The starting design is a 91-residue minibinder that lays its first and third helices against a largely helical surface of a bacterial transcriptional regulator. All structures and binding effects described here are predicted by computation, and none has been measured.

Target sequence: MSLAPKNDDCCHGQPESSGKSVTQPNKAALLKRLARIEGQVRGISGMVESDRYCVDVLTQVAAVKSALDAVAMQLLENHMKGCVSRALQQGDATGMVTELIDVVRKVR

Starting binder sequence: SEEEDDAEFERLLEAFEVTLLGAVDTVRNAKQVSPQDIQDAIDAMNRMKALLRRFRRKFRHAPHLDTDLLFAGVLIRILDAVIAVAEKLLQ

Here is the predicted structure of the unmutated complex.
Amino acid sequence: MSLAPKNDDCCHGQPESSGKSVTQPNKAALLKRLARIEGQVRGISGMVESDRYCVDVLTQVAAVKSALDAVAMQLLENHMKGCVSRALQQGDATGMVTELIDVVRKVR
Amino acid sequence: SEEEDDAEFERLLEAFEVTLLGAVDTVRNAKQVSPQDIQDAIDAMNRMKALLRRFRRKFRHAPHLDTDLLFAGVLIRILDAVIAVAEKLLQ
């Protein structure tokens, strides 16, 4: 089986930017975790390039998957804490808490 | 059975919703409730945390519940945040 990369997108590599920023609670911590994950993926690429023992490579793949799960849970926690904070400030606490539970049910 | 295990987490979610609603109502109405009402909300949240921790321990090795275990951890941290607010009201 052969996967031949046909092109690098060298002519138009710039993604479009809306110019808008979205406030993310704990943004620096999330970006640091993502940067570490990027490094781990590059490390896996190097291990494959150098024909490292497959179990060593699979161990690193498992570590990356676990790290991504941690990022996903942190994003969910940040969302839920925002819902709770609004419920503490607003008159529709029932609606906000119910939405929080519905999100858990949908993404389980 | 796996269906019974899923139902157990669903029951925890129902209890969590009731506990969180009661606690949020108590905290946002702190001027109209007694210090005992605030303490009762804290106690209810700590009981809910204990139930969530027990679920995590009971099913620590159940791969079919891995996602539910992660959610239980998030729910515990949500309760911690509300408890912290409630405890400051009792200072």

Along the binder's first helix, Leu13, Phe16, Leu20, Leu21 and Val24 follow a hydrophobic strip running from the target's Val104 past Ile101 and Val97 to Leu88. From the third helix, Phe71, Val74 and Ile78 cover the target's Met73, Leu76 and Met80. Salt bridges join the binder's Glu10 to the target's Arg105 and Arg108, its Asp68 to the same Arg108, and its Arg77 to the target's Glu77. Each trial makes substitutions in the best binder so far, the incumbent, and is judged against it.

The first trial puts isoleucine in place of Asp25 and tryptophan in place of Asp68, which essentially leaves predicted binding as it was. Position 25 has no stable contact with the target in either form. Trp68 exchanges the salt bridge to the target's Arg108 for packing against that arginine and Val104, so one interaction may compensate for the other. The starting design remains the incumbent.

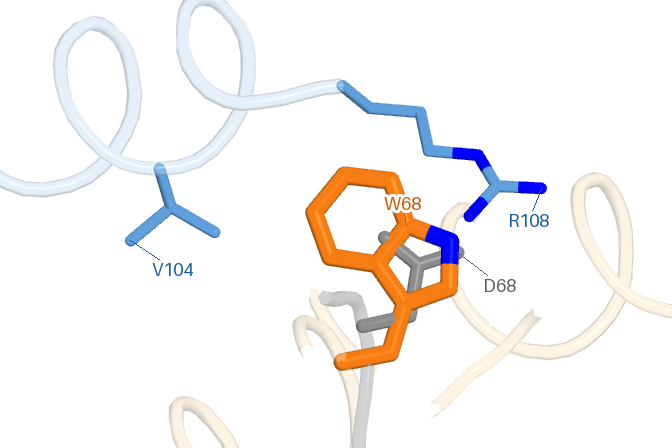
Tryptophan in place of Asp68 beside the target's Val104 and Arg108, with the old side chain gray, the new one orange and target residues blue. These views use one predicted model apiece and draw its polar contacts as dashes; some don't hold up in repeat predictions, and the text doesn't count them.

Tyrosine in place of Phe71 has a roughly neutral influence on computed binding. The ring still lies against the target's Leu76, Val104 and Val107, gaining Met73 and losing Arg108. The added hydroxyl appears to be accommodated without benefit, and the substitution is not kept.

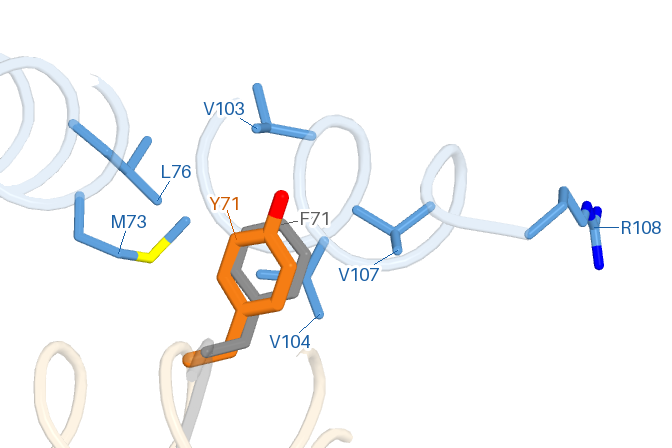
Tyrosine in place of Phe71, among the target's Met73, Leu76, Val104, Val107 and Arg108.

Consider proline in place of Asp68 together with alanine in place of Ile78. Relative to the incumbent, predicted affinity is lowered. Pro68 gives up the salt bridge to the target's Arg108, while Ala78 reaches the target's Met80 but no longer Lys81. Proline can strain a helix and alanine buries less surface than isoleucine, so either could be responsible. Both are set aside.

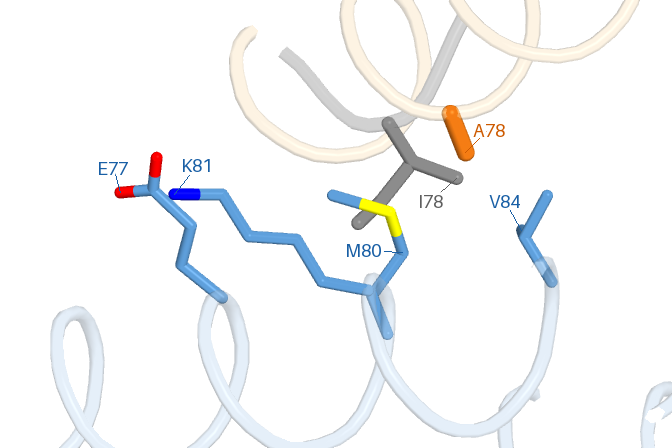
Alanine in place of Ile78, with the target's Glu77, Met80, Lys81 and Val84.

Isoleucine in place of Phe71 is, by prediction, strongly favorable. Ile71 keeps the target's Val104 and Arg108 and trades Leu76 and Val107 for Met73. Elsewhere, the binder's Phe16 reaches the target's Met80, and its Leu70 the target's Asp69. A compact aliphatic side chain may let both helices settle more closely than either aromatic ring allows. This variant becomes the incumbent.

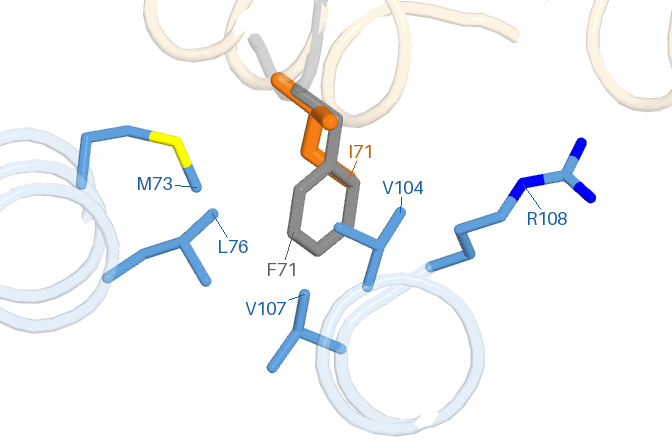
Isoleucine in place of Phe71, among the target's Met73, Leu76, Val104, Val107 and Arg108.

When glutamate in place of Phe9 and glutamine in place of Glu10 are modelled together, the complex is destabilized. Glu9 forms a salt bridge with the target's Arg108, but neutral Gln10 only grazes Arg105 and Arg108, the target residues with which Glu10 pairs. The new charge apparently fails to make up for removing both an aromatic ring and the original acid, and the pair is dropped.

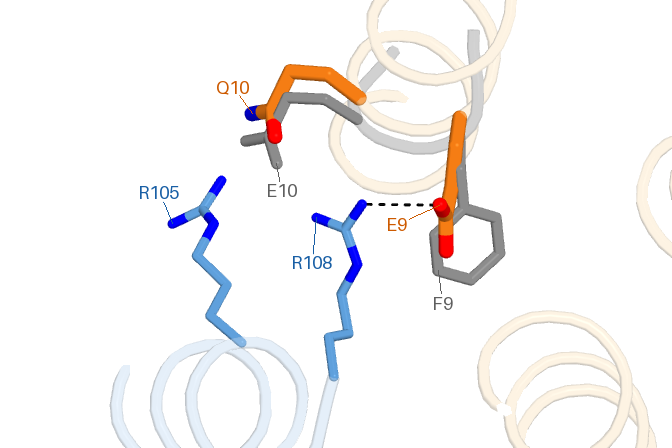
Glutamate in place of Phe9 and glutamine in place of Glu10, with the target's Arg105 and Arg108.

Aspartate in place of Glu10 does little to predicted binding. The shorter acid holds its salt bridge to the target's Arg108 and loses the one to Arg105, which suggests that the latter is dispensable at this position. The incumbent retains glutamate.

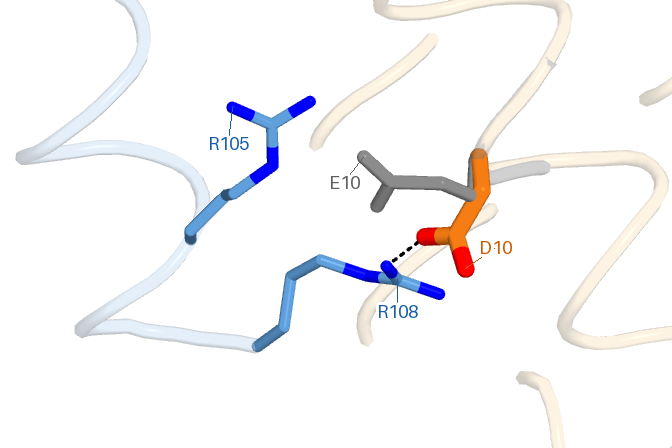
Aspartate in place of Glu10, near the target's Arg105 and Arg108.

Glutamate in place of Asp6, near the binder's amino terminus, has a neutral influence on modelled binding. In the incumbent, Asp6 forms a salt bridge with the target's Arg108, whereas Glu6 hydrogen-bonds to that residue through its own backbone. The exact form of this contact seems to matter little, and Asp6 stays.

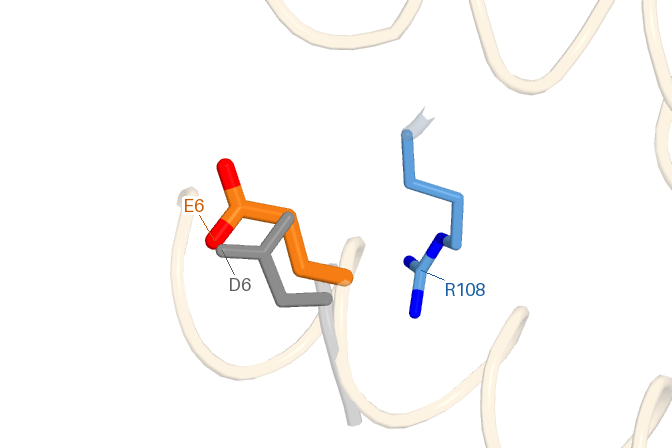
Glutamate in place of Asp6, beside the target's Arg108.

With alanine in place of Leu21, expected affinity is neither appreciably raised nor lowered. Ala21 still touches the target's Val97 but releases Ala93, which the binder's Val24 now contacts. This cover from a neighbor may explain why the truncation is tolerated. The incumbent is unchanged.

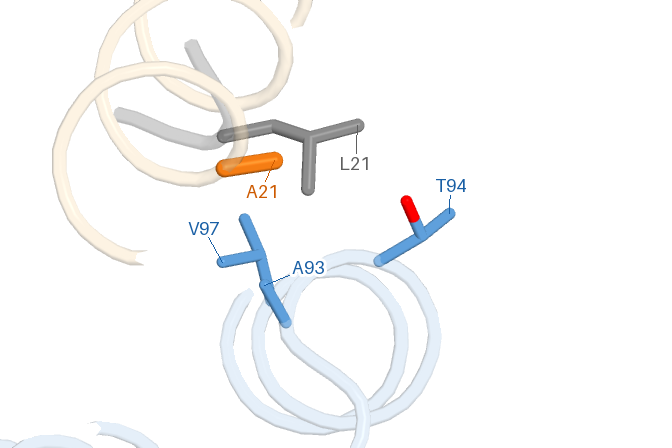
Alanine in place of Leu21, with the target's Ala93, Thr94 and Val97.

For alanine in place of Leu20, the predicted effect is unfavorable. Leucine rests against the target's Val97, which alanine scarcely reaches, and a new contact between the binder's Val85 and the target's Leu88 does not offset the change. Hydrophobic bulk appears to matter more here than at position 21, and Leu20 is retained.

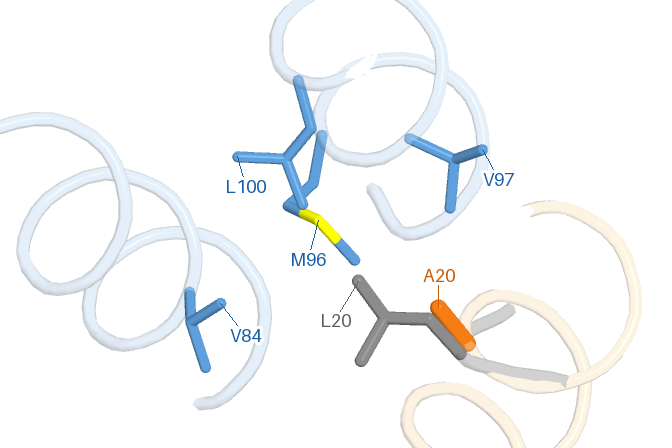
Alanine in place of Leu20, among the target's Val84, Met96, Val97 and Leu100.

When isoleucine is modelled in place of Leu13, the stability of the complex is largely unaffected. Ile13 adds the target's Ile101 and Arg108 to the existing contact with Val104, while the binder's Ile71 loses its hold on that valine. Packing seems to be redistributed without net gain, and leucine stays.

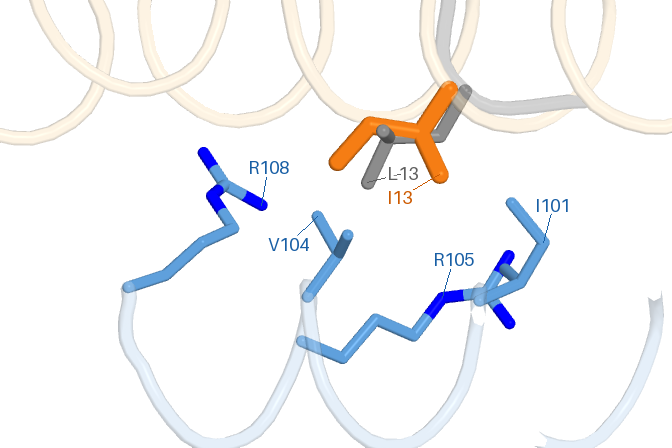
Isoleucine in place of Leu13, with the target's Ile101, Val104, Arg105 and Arg108.

Lysine in place of Asp6, combined with alanine in place of Leu21, leaves computed binding much as it was. Lys6 replaces the salt bridge to the target's Arg108 with a backbone hydrogen bond, and Ala21 again keeps the target's Val97 while losing Ala93. Since the alanine is neutral alone, position 6 appears to tolerate even a reversal of charge. Neither substitution is carried forward.

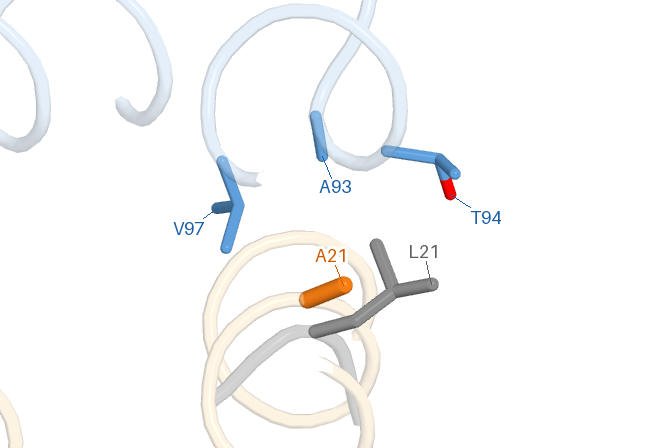
Alanine in place of Leu21, shown with the target's Ala93, Thr94 and Val97.

Tyrosine in place of Glu17, midway along the first helix, has little influence on predicted binding. Glutamate contacts the target's Ile101, and the ring extends this to Val97 and Thr98. The broader coverage brings no evident advantage, so the incumbent stands.

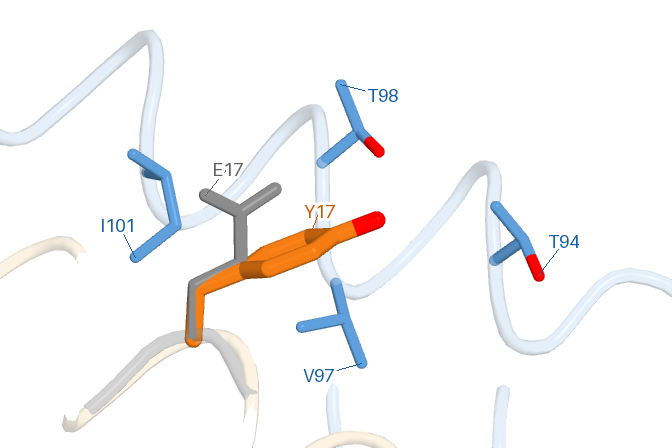
Tyrosine in place of Glu17, near the target's Thr94, Val97, Thr98 and Ile101.

Consider next glycine in place of Glu17. Relative to the incumbent, predicted affinity is raised. Gly17 only skims the target's Val97 and Ile101; the binder's Leu20 shifts from the target's Val97 to Met96, and its Phe16 loses the target's Ile101. Removing the side chain might let the helix seat differently, but the contacts do not clearly explain the gain, particularly as glycine usually weakens helices. This variant becomes the incumbent.

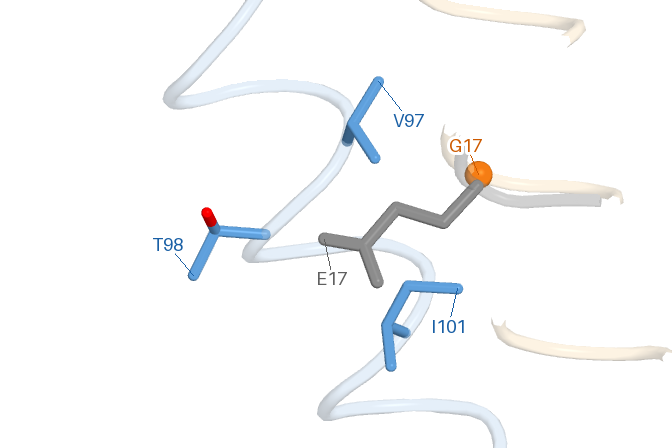
Glycine in place of Glu17, near the target's Val97, Thr98 and Ile101.

Phenylalanine in place of Leu21 has no appreciable effect on modelled binding. The ring preserves contact with the target's Ala93 and Val97 and adds Thr94. Taken with the alanine result, this suggests that position 21 is fairly indifferent to the size of a nonpolar side chain. Leucine is kept.

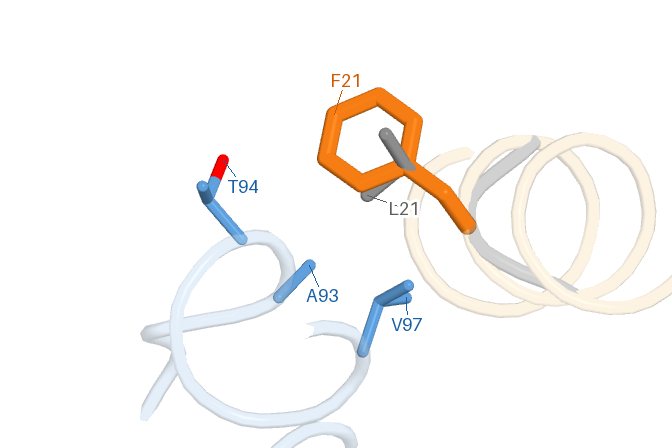
Phenylalanine in place of Leu21, with the target's Ala93, Thr94 and Val97.

When tryptophan in place of Phe16 and histidine in place of Arg28 are modelled together, the complex is stabilized. Where Phe16 meets only the target's Met80, Trp16 spans Met80, Leu100 and Ile101. Arg28 hydrogen-bonds to the target backbone at Ala87 and Gly91; His28 bonds instead to the backbone of Leu88 and nestles against the target's Leu88, Gln90 and Gly91. Fuller hydrophobic burial and a closer fit beside the loop are both plausible causes, and the trial cannot separate them. Both substitutions enter the incumbent.

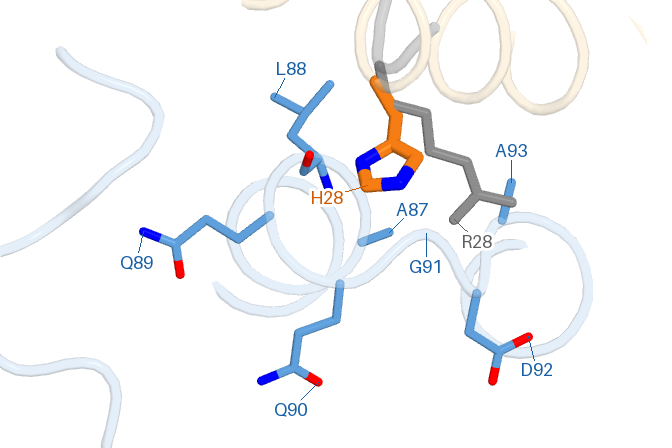
Histidine in place of Arg28, alongside the target segment from Ala87 to Ala93.

What leucine in place of Asp25 and phenylalanine in place of Val74 do together is reduce predicted binding sharply. Leu25 firms up a marginal contact with the target's Ala93, and Phe74 meets the same target residues as valine: Met73, Leu76 and Glu77. However, the binder's Phe9, Trp16 and His28 lose the target's Val104, Met80 and Leu88, respectively. The larger ring may prop the interface open, although a contribution from Leu25 cannot be excluded. The pair is rejected.

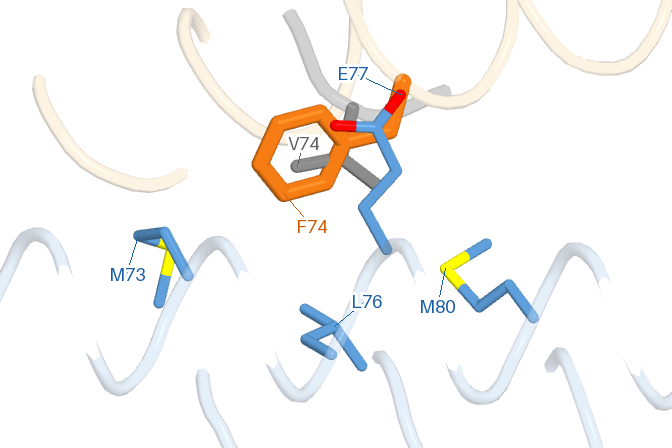
Phenylalanine in place of Val74, among the target's Met73, Leu76, Glu77 and Met80.

Lysine in place of Leu13 strongly disfavors computed binding. Lys13 keeps the target's Val104 but loses Ile101. The binder's Phe9 also parts from the target's Val104 and Arg108, and its Glu14 loses a salt bridge to the target's Arg105. Given that isoleucine is tolerated here, the likely cause is a positive charge set on a hydrophobic patch close to arginines. Leu13 is retained.

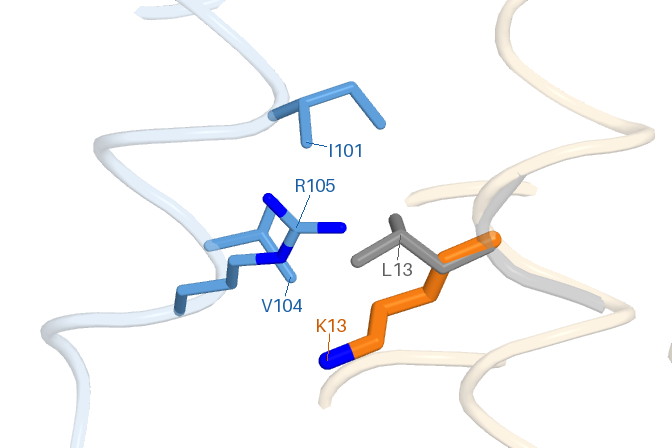
Lysine in place of Leu13, with the target's Ile101, Val104 and Arg105.

The best design of the series therefore carries tryptophan in place of Phe16, glycine in place of Glu17, histidine in place of Arg28 and isoleucine in place of Phe71. It ranks far above the starting design in the predictions, and its interface is modelled with confidence.

Final binder sequence: SEEEDDAEFERLLEAWGVTLLGAVDTVHNAKQVSPQDIQDAIDAMNRMKALLRRFRRKFRHAPHLDTDLLIAGVLIRILDAVIAVAEKLLQ

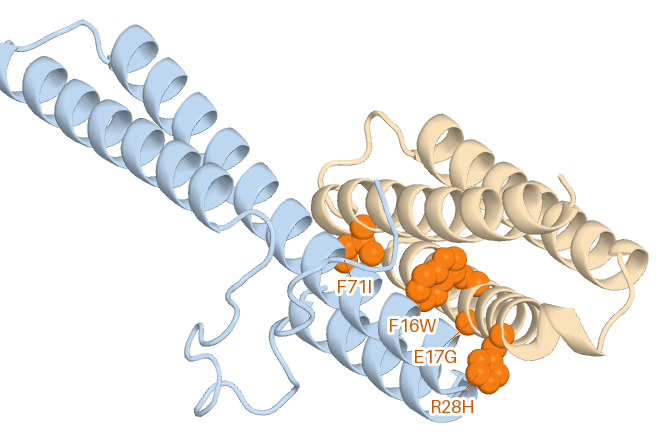
The whole final complex, with the target pale blue, the binder pale orange and the side chains that differ from the start as orange spheres.

Against this target, the predictions favor a hydrophobic binding face with carefully sized side chains. On the binder's first helix, they favor leucine or isoleucine at position 13, against the target's Ile101 and Val104, leucine over alanine at 20, and glycine over glutamate or tyrosine at 17. Tryptophan at 16 and histidine at 28 are supported as a pair. On the third helix, the clearest preference is for isoleucine over an aromatic ring at 71, between the target's Met73 and Val104. Valine at 74 and isoleucine at 78 are best retained, though that evidence comes from paired substitutions.

Around this core, the predictions favor keeping Phe9 together with an acid at position 10, facing the target's Arg108, while binder positions 6 and 21 allow some latitude. They argue against lysine at 13 and alanine at 20, and against the combinations of Glu9 with Gln10, Pro68 with Ala78, and Leu25 with Phe74. Touching more of the target does not by itself improve predicted binding, and at positions 17 and 71 the favored residue is the smallest one tried.